# A nanobody against a worm CID domain

Our target was the CID domain of CID domain-containing protein 1 from Caenorhabditis elegans. The site was a surface of neighbouring helices and their adjoining loops, and the binder was a nanobody of 118 residues. All structures and binding outcomes here were computed, not measured.

Target sequence: MADFTEQTLRQKLTNLSNHPSSIQTTSAWLLQNHSNRELIIRVWLKTVKKETHGSKIVNLLYVANDVSQNARKTCPQFKDEFFPAIESSFRHAIELKNAKEVEHAIGKLINVWKDRQIFTPSQCKRLHEVHQQVK

Starting nanobody: QLQLVESGGGLVQAGGSLRLSCTASGSTYYMGWFRQGPGKEREFVASINVDLDVTYYADSVKGRFTISRDNAKNTLYLQMNSLKSEDTAVYYCAAKAPGEYDPDYQHWGKGTRVTVSS

Co-folded model of the target and the binder:
């Protein structure tokens, strides 16, 4: 994979597919570059907010999940700093029309993060409340 | 330390079916099947994200193979239908434990042989 640049970051996030190598390779590359986590999180959120296709938003959420779950040993700050952007992405996603795929993925992720203790009970409650606003 | 034990390989006629199993000794995050045919490099067959139940397949097996998992038994399955001679290979179970983010899988079984005869 290429050296870390903002341009390469945007390309990887924009070109995500649902193929396991795409998600896993992208998340590994982000974790290897955890010193740039502030930029990563900012560009990730911007990419989510620009995206109109539900399946591509789900791919971005799955990358955030991989990073958050796998950062615990290497860079727990990455996980903690990602949370506000994840919450913002959920608020964006519930405003999208015909986004049942995204709504379903969000519900699954909240349950996984609670069960795996990735985020605190209060953090998971905040995400659940956002998810409950979808109707 | 994560150990993976495959079973279910054997000899089968073209057009037949087999089901492979792989039991894991500990927690997993991703699990998958790879195979290595005679004179070929090891190739991806199928994978599953354990938490999300999201599955992925190599194009060569889509529609014929189904990956699934029994969480209670910590066991991964590969249902192989409509088998072809090119499916002849040693099939390997592979896994990533939670917290392992290397793109390459770090835990591998010994493999189970599948031979498809014409």
């Amino acid at each position: 994979m290429a050296d870390f640049t903002e341009q390469t970051l945007r390309q990887k996030l924009t070109n995500l597919s649902n193929h396991p190598s795409s998600i896993q390779t992208t998340s590994a590359w982000l974790l290897q570059n955890h010193s740039n986590r502030e930029l990563i999180i900012r560009v990730w959120l911007k990419t989510v907010k620009k995206e109109t296709h539900g399946s591509k938003i789900v791919n971005l959420l799955y990358v955030a999940n991989d990073v958050s779950q796998n950062a615990r040993k290497t860079c727990p700050q990455f996980k903690d700093e990602f949370f506000p952007a994840i919450e913002s992405s959920f608020r964006h996603a519930i405003e999208l029309k015909n986004a049942k795929e995204v709504e379903h993925a969000i519900g699954k992720l909240i349950n996984v993060w609670k069960d795996r203790q990735i985020f605190t009970p209060s953090q998971c409650k905040r995400l659940h409340e956002v998810h409950q606003q979808v109707k | 330390q994560l150990q993976l034990v495959e079973s279910g390989g054997g000899l089968v006629q073209a057009g037949g079916s087999l089901r492979l199993s792989c039991t894991a000794s500990g927690s997993t995050y991703y699990m998958g099947w790879f195979r290595q045919g005679p004179g070929k490099e090891r190739e991806f067959v199928a994978s599953i994200n354990v938490d999300l139940d999201v599955t992925y397949y190599a194009d060569s097996v889509k529609g014929r193979f189904t990956i699934s998992r029994d969480n209670a038994k910590n066991t991964l399955y590969l249902q192989m239908n409509s088998l072809k001679s090119e499916d002849t290979a040693v099939y390997y179970c592979a896994a990533k434990a939670p917290g392992e983010y290397d793109p390459d899988y770090q835990h591998w079984g010994k493999g189970t042989r599948v031979t498809v005869s014409s």

Numbering ran sequentially along each chain, without an antibody scheme, and every replacement was made in the binder.

In the middle of the site, target Asn65, Asp66 and Gln69 met binder Tyr29. To one side, target Val112 and Arg116 met binder Asp51. Elsewhere, binder Tyr56 lay against target Pro20, while the nanobody's long third loop reached from target Gln24 to Asn70. Each candidate was compared with the best design so far, the reference.

## The flanks of the site and the third loop

The first candidate had methionine in place of Asp51 and leucine in place of Tyr56. The predicted verdict was a large setback. No reliable complex emerged. The aspartate had formed a salt bridge with target Arg116 and a hydrogen bond with Gln69, and the tyrosine had bonded to the backbone of target Asn18. Hydrophobic side chains probably could not stand in for them.

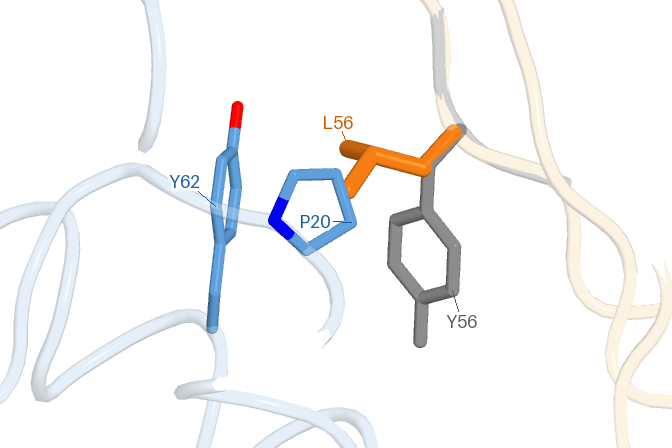
Leucine in place of Tyr56 near target Pro20 and Tyr62, with the old binder overlaid on the new pose, the old side chain gray, the new one orange and target residues blue. The close-ups each come from a single predicted structure, whose polar contacts are dashed; the text goes by what most predictions agree on, which may be fewer bonds.

Next came leucine in place of Lys96 and alanine in place of Gln106. With these, predicted binding went up. Leucine rested against target Gln24, where lysine had made a hydrogen bond, and binder Asp102 gained a backbone bond to that glutamine. Position 106 had no consistent contact, making leucine the likelier cause, though the two were not separated. This became the reference.

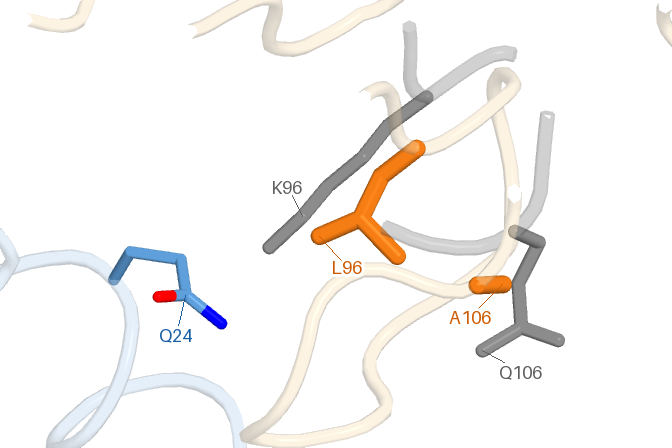
Leucine in place of Lys96 and alanine in place of Gln106, with target Gln24.

With proline in place of Val54, isoleucine in place of Pro98 and serine in place of Asp102, the modelled grip was weaker than in the reference. Those positions largely kept their contacts, but despite gains elsewhere, binder Tyr29 lost its hydrogen bond to target Asn65 and binder Leu52 its backbone bond to target Lys108. Adding and removing prolines may have reshaped the loops.

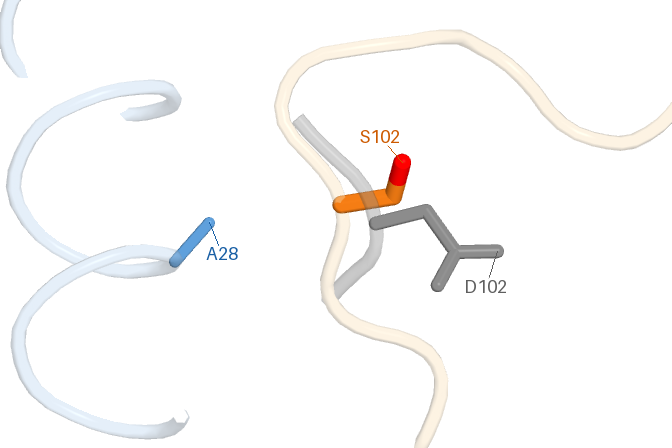
Serine in place of Asp102, beside target Ala28.

According to the prediction, tryptophan in place of Asp51, histidine in place of Leu96 and asparagine in place of Gly99 made the binder far worse at holding the target. Its placement became uncertain. A bulky, neutral ring could not reproduce the salt bridge to target Arg116, although the other replacements may also have hurt.

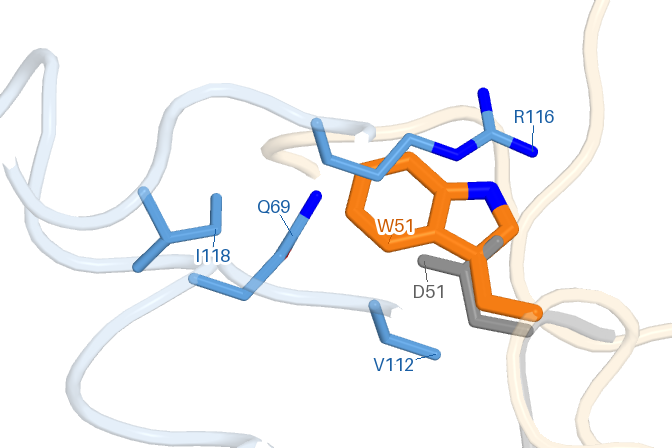
Tryptophan in place of Asp51, among target Gln69, Val112, Arg116 and Ile118.

For leucine in place of Tyr30, serine in place of Asp51 and methionine in place of Leu52, the computed result was a major setback. There was no trustworthy structure to inspect. The tyrosine's hydrogen bond to target Asp66 and the aspartate's charge were both plausible losses.

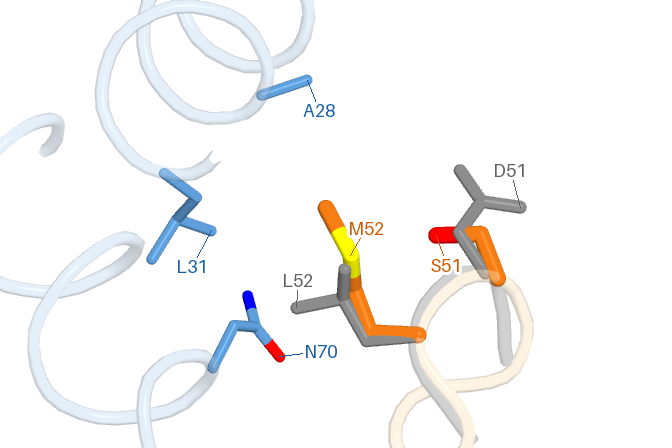
Methionine in place of Leu52 and serine in place of Asp51, old binder overlaid, with target Ala28, Leu31 and Asn70.

What happened with valine in place of Pro98, isoleucine in place of Tyr101 and serine in place of Asp102? Predicted binding rose. The tyrosine had lain against target Ala28, Leu31 and Gln32 and bonded to Thr74, whereas isoleucine settled against target Ser27, Ala28 and Asn70. Serine kept the backbone bond to target Gln24, and valine made only glancing contact. A compact hydrophobic group may have suited this patch, but the credit belonged to the set, which was carried forward.

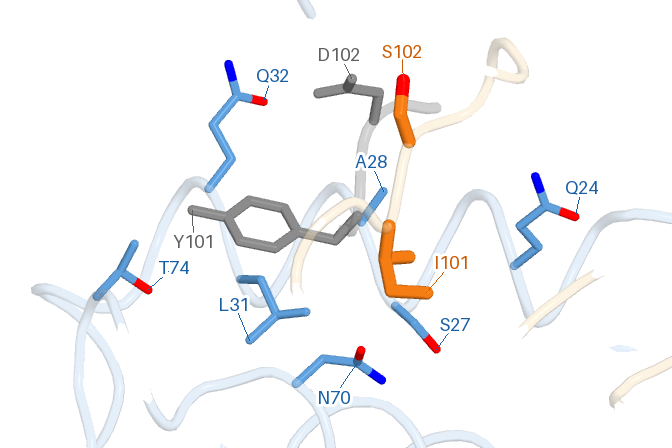
Isoleucine in place of Tyr101 and serine in place of Asp102, with target Gln24, Ser27, Ala28, Leu31 and Asn70.

## The central helix and its neighbours

In the candidate with phenylalanine in place of Tyr29 and glutamine in place of Gly99, predicted binding was about as strong as in the reference, which stayed. Removing the hydroxyl cost hydrogen bonds to target Asn65 and Asp66, while glutamine added bonds to the backbone of target Gln69, Arg72 and Lys73. Binder Ile101 also left target Ser27 and Ala28. Gains and losses may have cancelled.

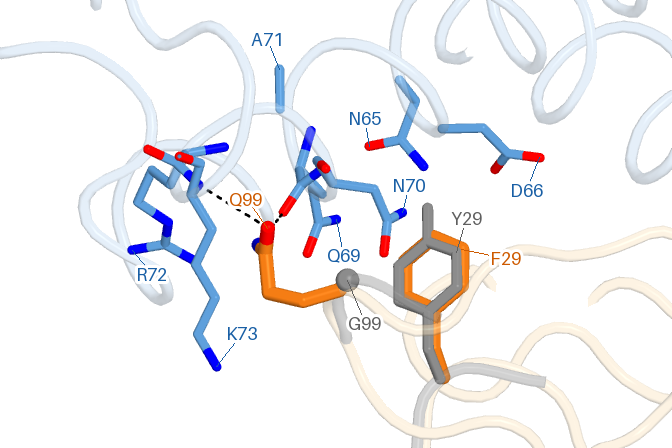
Phenylalanine in place of Tyr29 and glutamine in place of Gly99, with target Asn65, Asp66 and Gln69 through Lys73.

In the model, phenylalanine in place of Tyr29, lysine in place of Leu96 and glutamine in place of Gly99 left the binder worse at holding on. Lysine hydrogen-bonded to target Gln24, but binder Tyr30 no longer nestled against target Asp66. Only the lysine distinguished this candidate from the previous one, suggesting that leucine served better in this setting.

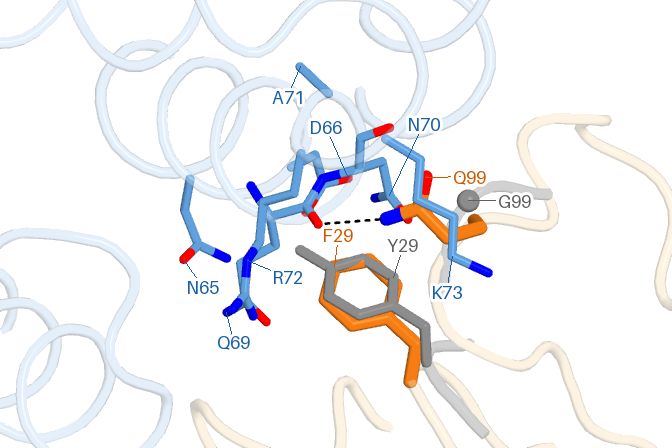
Phenylalanine in place of Tyr29 and glutamine in place of Gly99, facing target Asn65, Asp66 and Gln69 through Lys73.

Then came phenylalanine in place of Tyr29, lysine in place of Leu96 and glutamine in place of Ala106. In sum, the change was predicted to be neutral, and it was not kept. The ring gained contact with target Asn70, lysine again bonded to target Gln24, and binder Ile101 shifted to target Gln32. Any cost of lysine apparently depended on its company.

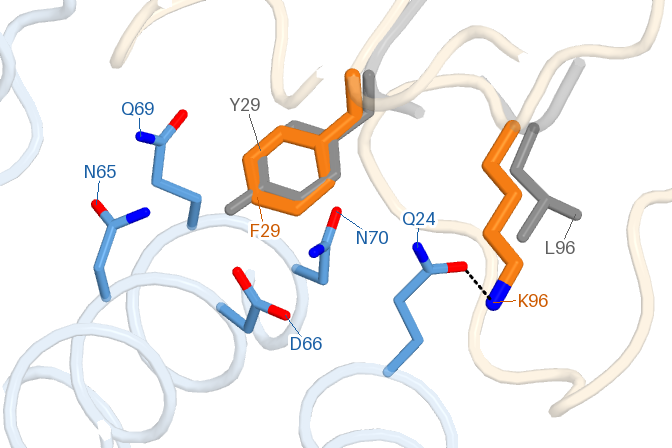
Phenylalanine in place of Tyr29 and lysine in place of Leu96, with target Gln24, Asn65, Asp66, Gln69 and Asn70.

With threonine in place of Tyr29, lysine in place of Val54 and glycine in place of Pro103, predicted binding fell sharply. No convincing arrangement was found. Possible causes included losing the ring against target Asp66 and Gln69, bringing a charge to target Tyr62, and loosening the third loop.

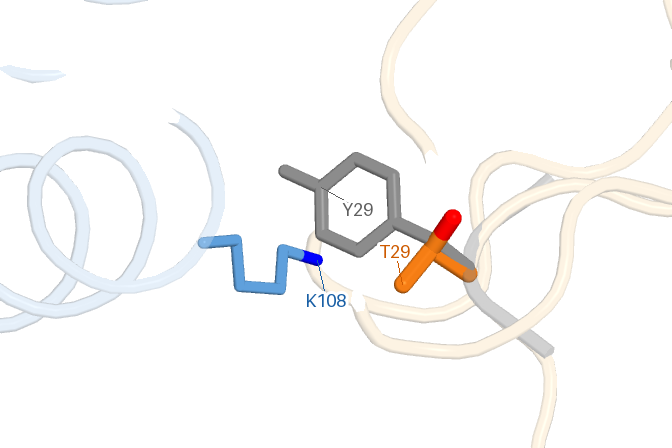
Threonine in place of Tyr29, old binder overlaid, with target Lys108.

In the candidate with tryptophan in place of Tyr56 and glutamine in place of Ser102, the modelled hold roughly matched the reference, which was retained. Tryptophan still covered target Pro20 and also reached Ile23. Glutamine preserved the bond to target Gln24, presumably because that bond came from the binder's backbone.

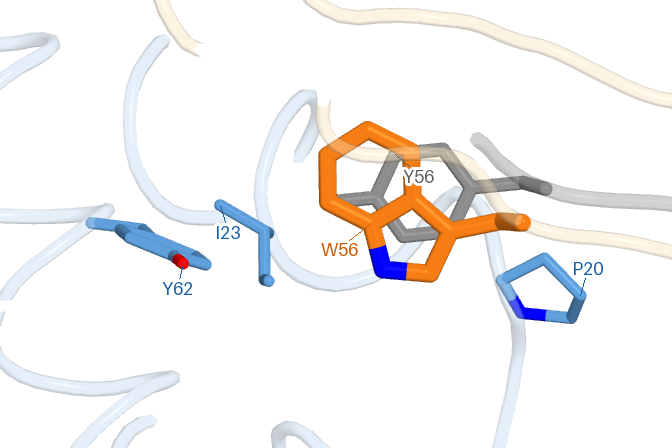
Tryptophan in place of Tyr56, near target Pro20, Ile23 and Tyr62.

According to the prediction, phenylalanine in place of Tyr29, proline in place of Val98 and glutamine in place of Gly99 made the binder better at holding the target. Phenylalanine lay across target Asp66, Gln69 and Asn70, and glutamine's amide reached the backbone of target Gln69, Arg72 and Lys73. That pair had been neutral alongside Val98, so restoring proline made the difference. It only grazed target Asn70, and may have worked by stiffening the loop that presented the glutamine. This became the reference.

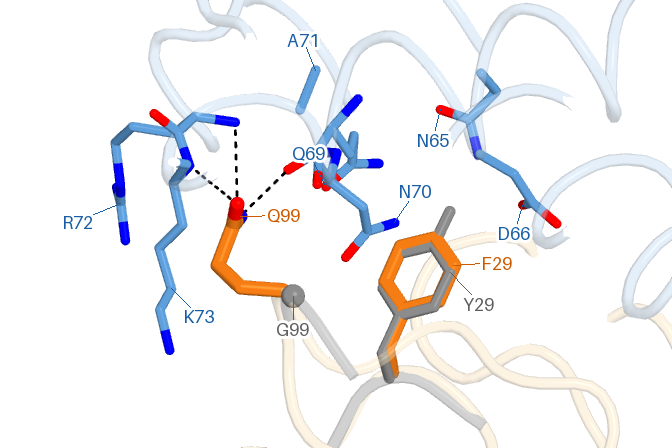
Phenylalanine in place of Tyr29 and glutamine in place of Gly99, beside target Asn65, Asp66 and Gln69 through Lys73.

## The surface from target Pro20 to Leu31

For serine in place of Phe29, threonine in place of Tyr30 and histidine in place of Pro103, the predicted verdict was a severe setback. The nanobody could not be placed reliably. Both rings had pressed against target Asp66, and the proline against target Thr25 and Ala28. Small polar side chains probably could not fill the space the rings left.

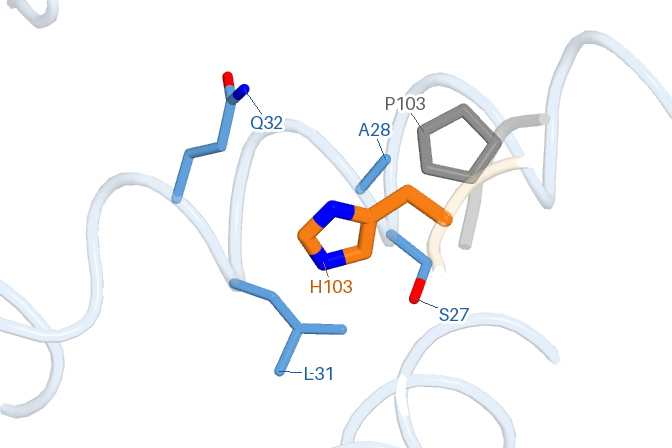
Histidine in place of Pro103, old binder overlaid, with target Ser27, Ala28, Leu31 and Gln32.

What about asparagine in place of Tyr56, tyrosine in place of Leu96 and asparagine in place of Ile101? Computed binding dropped steeply, leaving no dependable structure. The asparagines put polar groups where the binder had covered hydrophobic target Pro20, Ala28 and Leu31, and tyrosine may have crowded target Gln24.

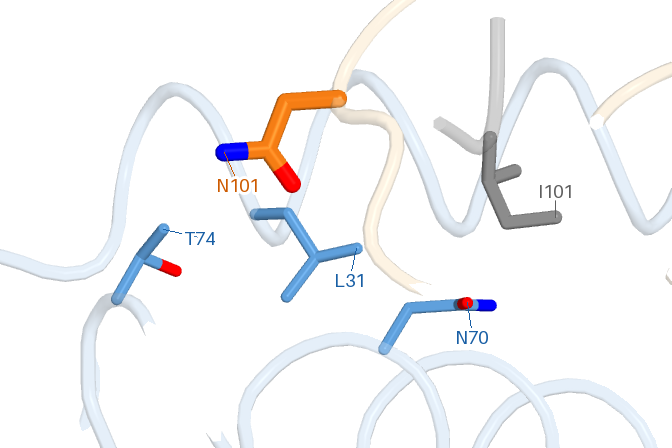
Asparagine in place of Ile101, old binder overlaid, with target Leu31, Asn70 and Thr74.

## The turn after target Asn70

With asparagine in place of Tyr56 and leucine in place of Gln99, the expected grip was far weaker than in the reference. The model settled on no clear complex. Leucine's side chain could not hydrogen-bond to the target backbone, and asparagine offered no ring for target Pro20. Either loss could have mattered.

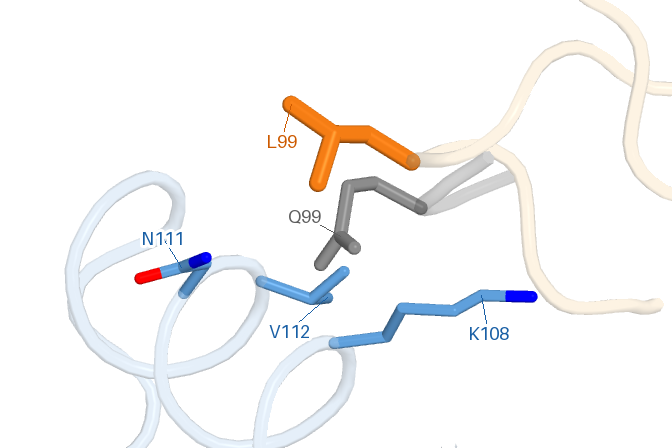
Leucine in place of Gln99, old binder overlaid, with target Lys108, Asn111 and Val112.

By the model's account, leucine in place of Asn49, valine in place of Pro98 and glycine in place of Gln99 made the binder worse at holding on. Glycine retained the backbone bond to target Asn70 but lost the reach to Gln69, Arg72 and Lys73. Binder Asp51 also lost its bond to target Gln69. The new leucine merely brushed target Pro20, apparently too little to compensate.

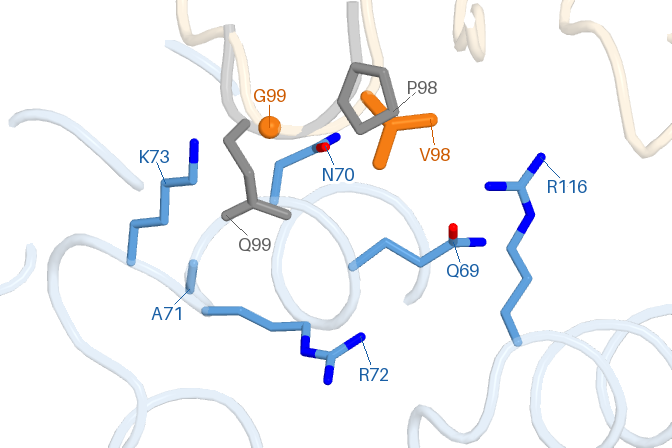
Glycine in place of Gln99 and valine in place of Pro98, with target Gln69 through Lys73 and Arg116.

Tyrosine in place of Phe29, serine in place of Gln99 and histidine in place of Ser102 added up to a large predicted setback. Tyrosine recovered the hydrogen bonds to target Asn65 and Asp66, but serine seemed too short to span the turn. The backbone bond from position 102 to target Gln24 vanished, and binder Ile101 left target Ser27, Ala28 and Asn70, suggesting a displaced loop.

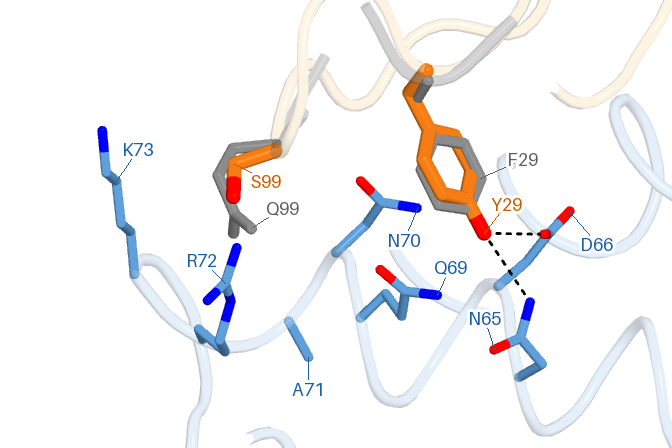
Serine in place of Gln99 and tyrosine in place of Phe29, with target Asn65, Asp66 and Gln69 through Lys73.

## Around target Arg116 and Gln24

With leucine in place of Asp51, glutamine in place of Leu96 and threonine in place of Ser102, predicted binding went far down. Leucine touched target Arg116, but without the salt bridge or the hydrogen bond to Gln69. Glutamine bonded to target Gln24, while threonine lost the backbone bond there and binder Ile101 moved to target Gln32. Both flanks appeared to suffer.

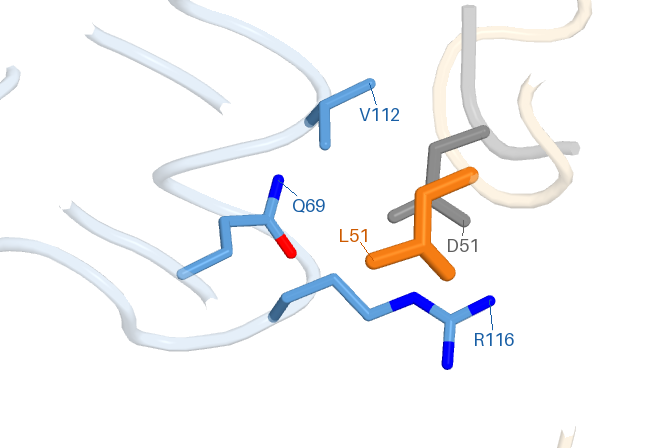
Leucine in place of Asp51, with target Gln69, Val112 and Arg116.

In the candidate with lysine in place of Leu96 and aspartate in place of Ser102, the modelled hold was far weaker than in the reference, with no credible placement. Both residues had been present in the starting nanobody, so the contacts did not explain a fall this large.

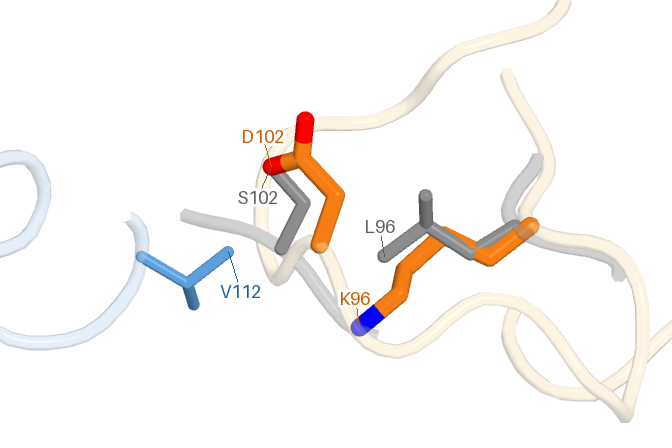
Aspartate in place of Ser102 and lysine in place of Leu96, old binder overlaid, with target Val112.

## The interface as a whole

The best design was the twelfth candidate, predicted to bind far better than the start and with a confidently modelled interface. It differed from the start by carrying Phe29, Leu96, Gln99, Ile101, Ser102 and Ala106.

Final nanobody: QLQLVESGGGLVQAGGSLRLSCTASGSTFYMGWFRQGPGKEREFVASINVDLDVTYYADSVKGRFTISRDNAKNTLYLQMNSLKSEDTAVYYCAALAPQEISPDYAHWGKGTRVTVSS

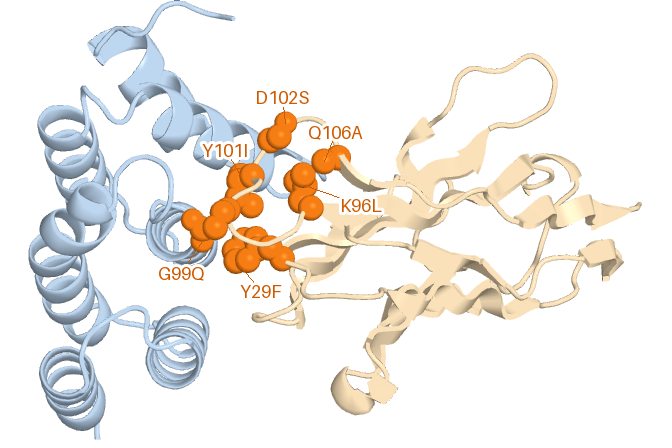
The final complex, with the target pale blue, the binder pale orange and side chains that differ from the start as orange spheres.

So what did this target want? At the centre, the predictions favored aromatic rings at binder positions 29 and 30 against target Asp66, with the hydroxyl at 29 dispensable. They favored aspartate at 51 opposite target Arg116, hydrophobic side chains at 52 and 54 against target Tyr62, and an aromatic ring at 56 over target Pro20.

In the third loop, they favored leucine at 96 against target Gln24, and proline at 98 together with glutamine at 99, whose amide reached the backbone of the target's turn. Isoleucine at 101 covered target Ala28 and Leu31, serine at 102 supplied a backbone bond to target Gln24, and proline at 103 rested on target Thr25 and Ala28.

Because replacements came in groups, most warnings applied to combinations. The predictions went against every candidate that removed the charge at 51, gave up a ring at 29, 30 or 56, replaced Pro103, or exchanged Gln99 once it was established. They also disfavored bringing charges back to 96 and 102 together.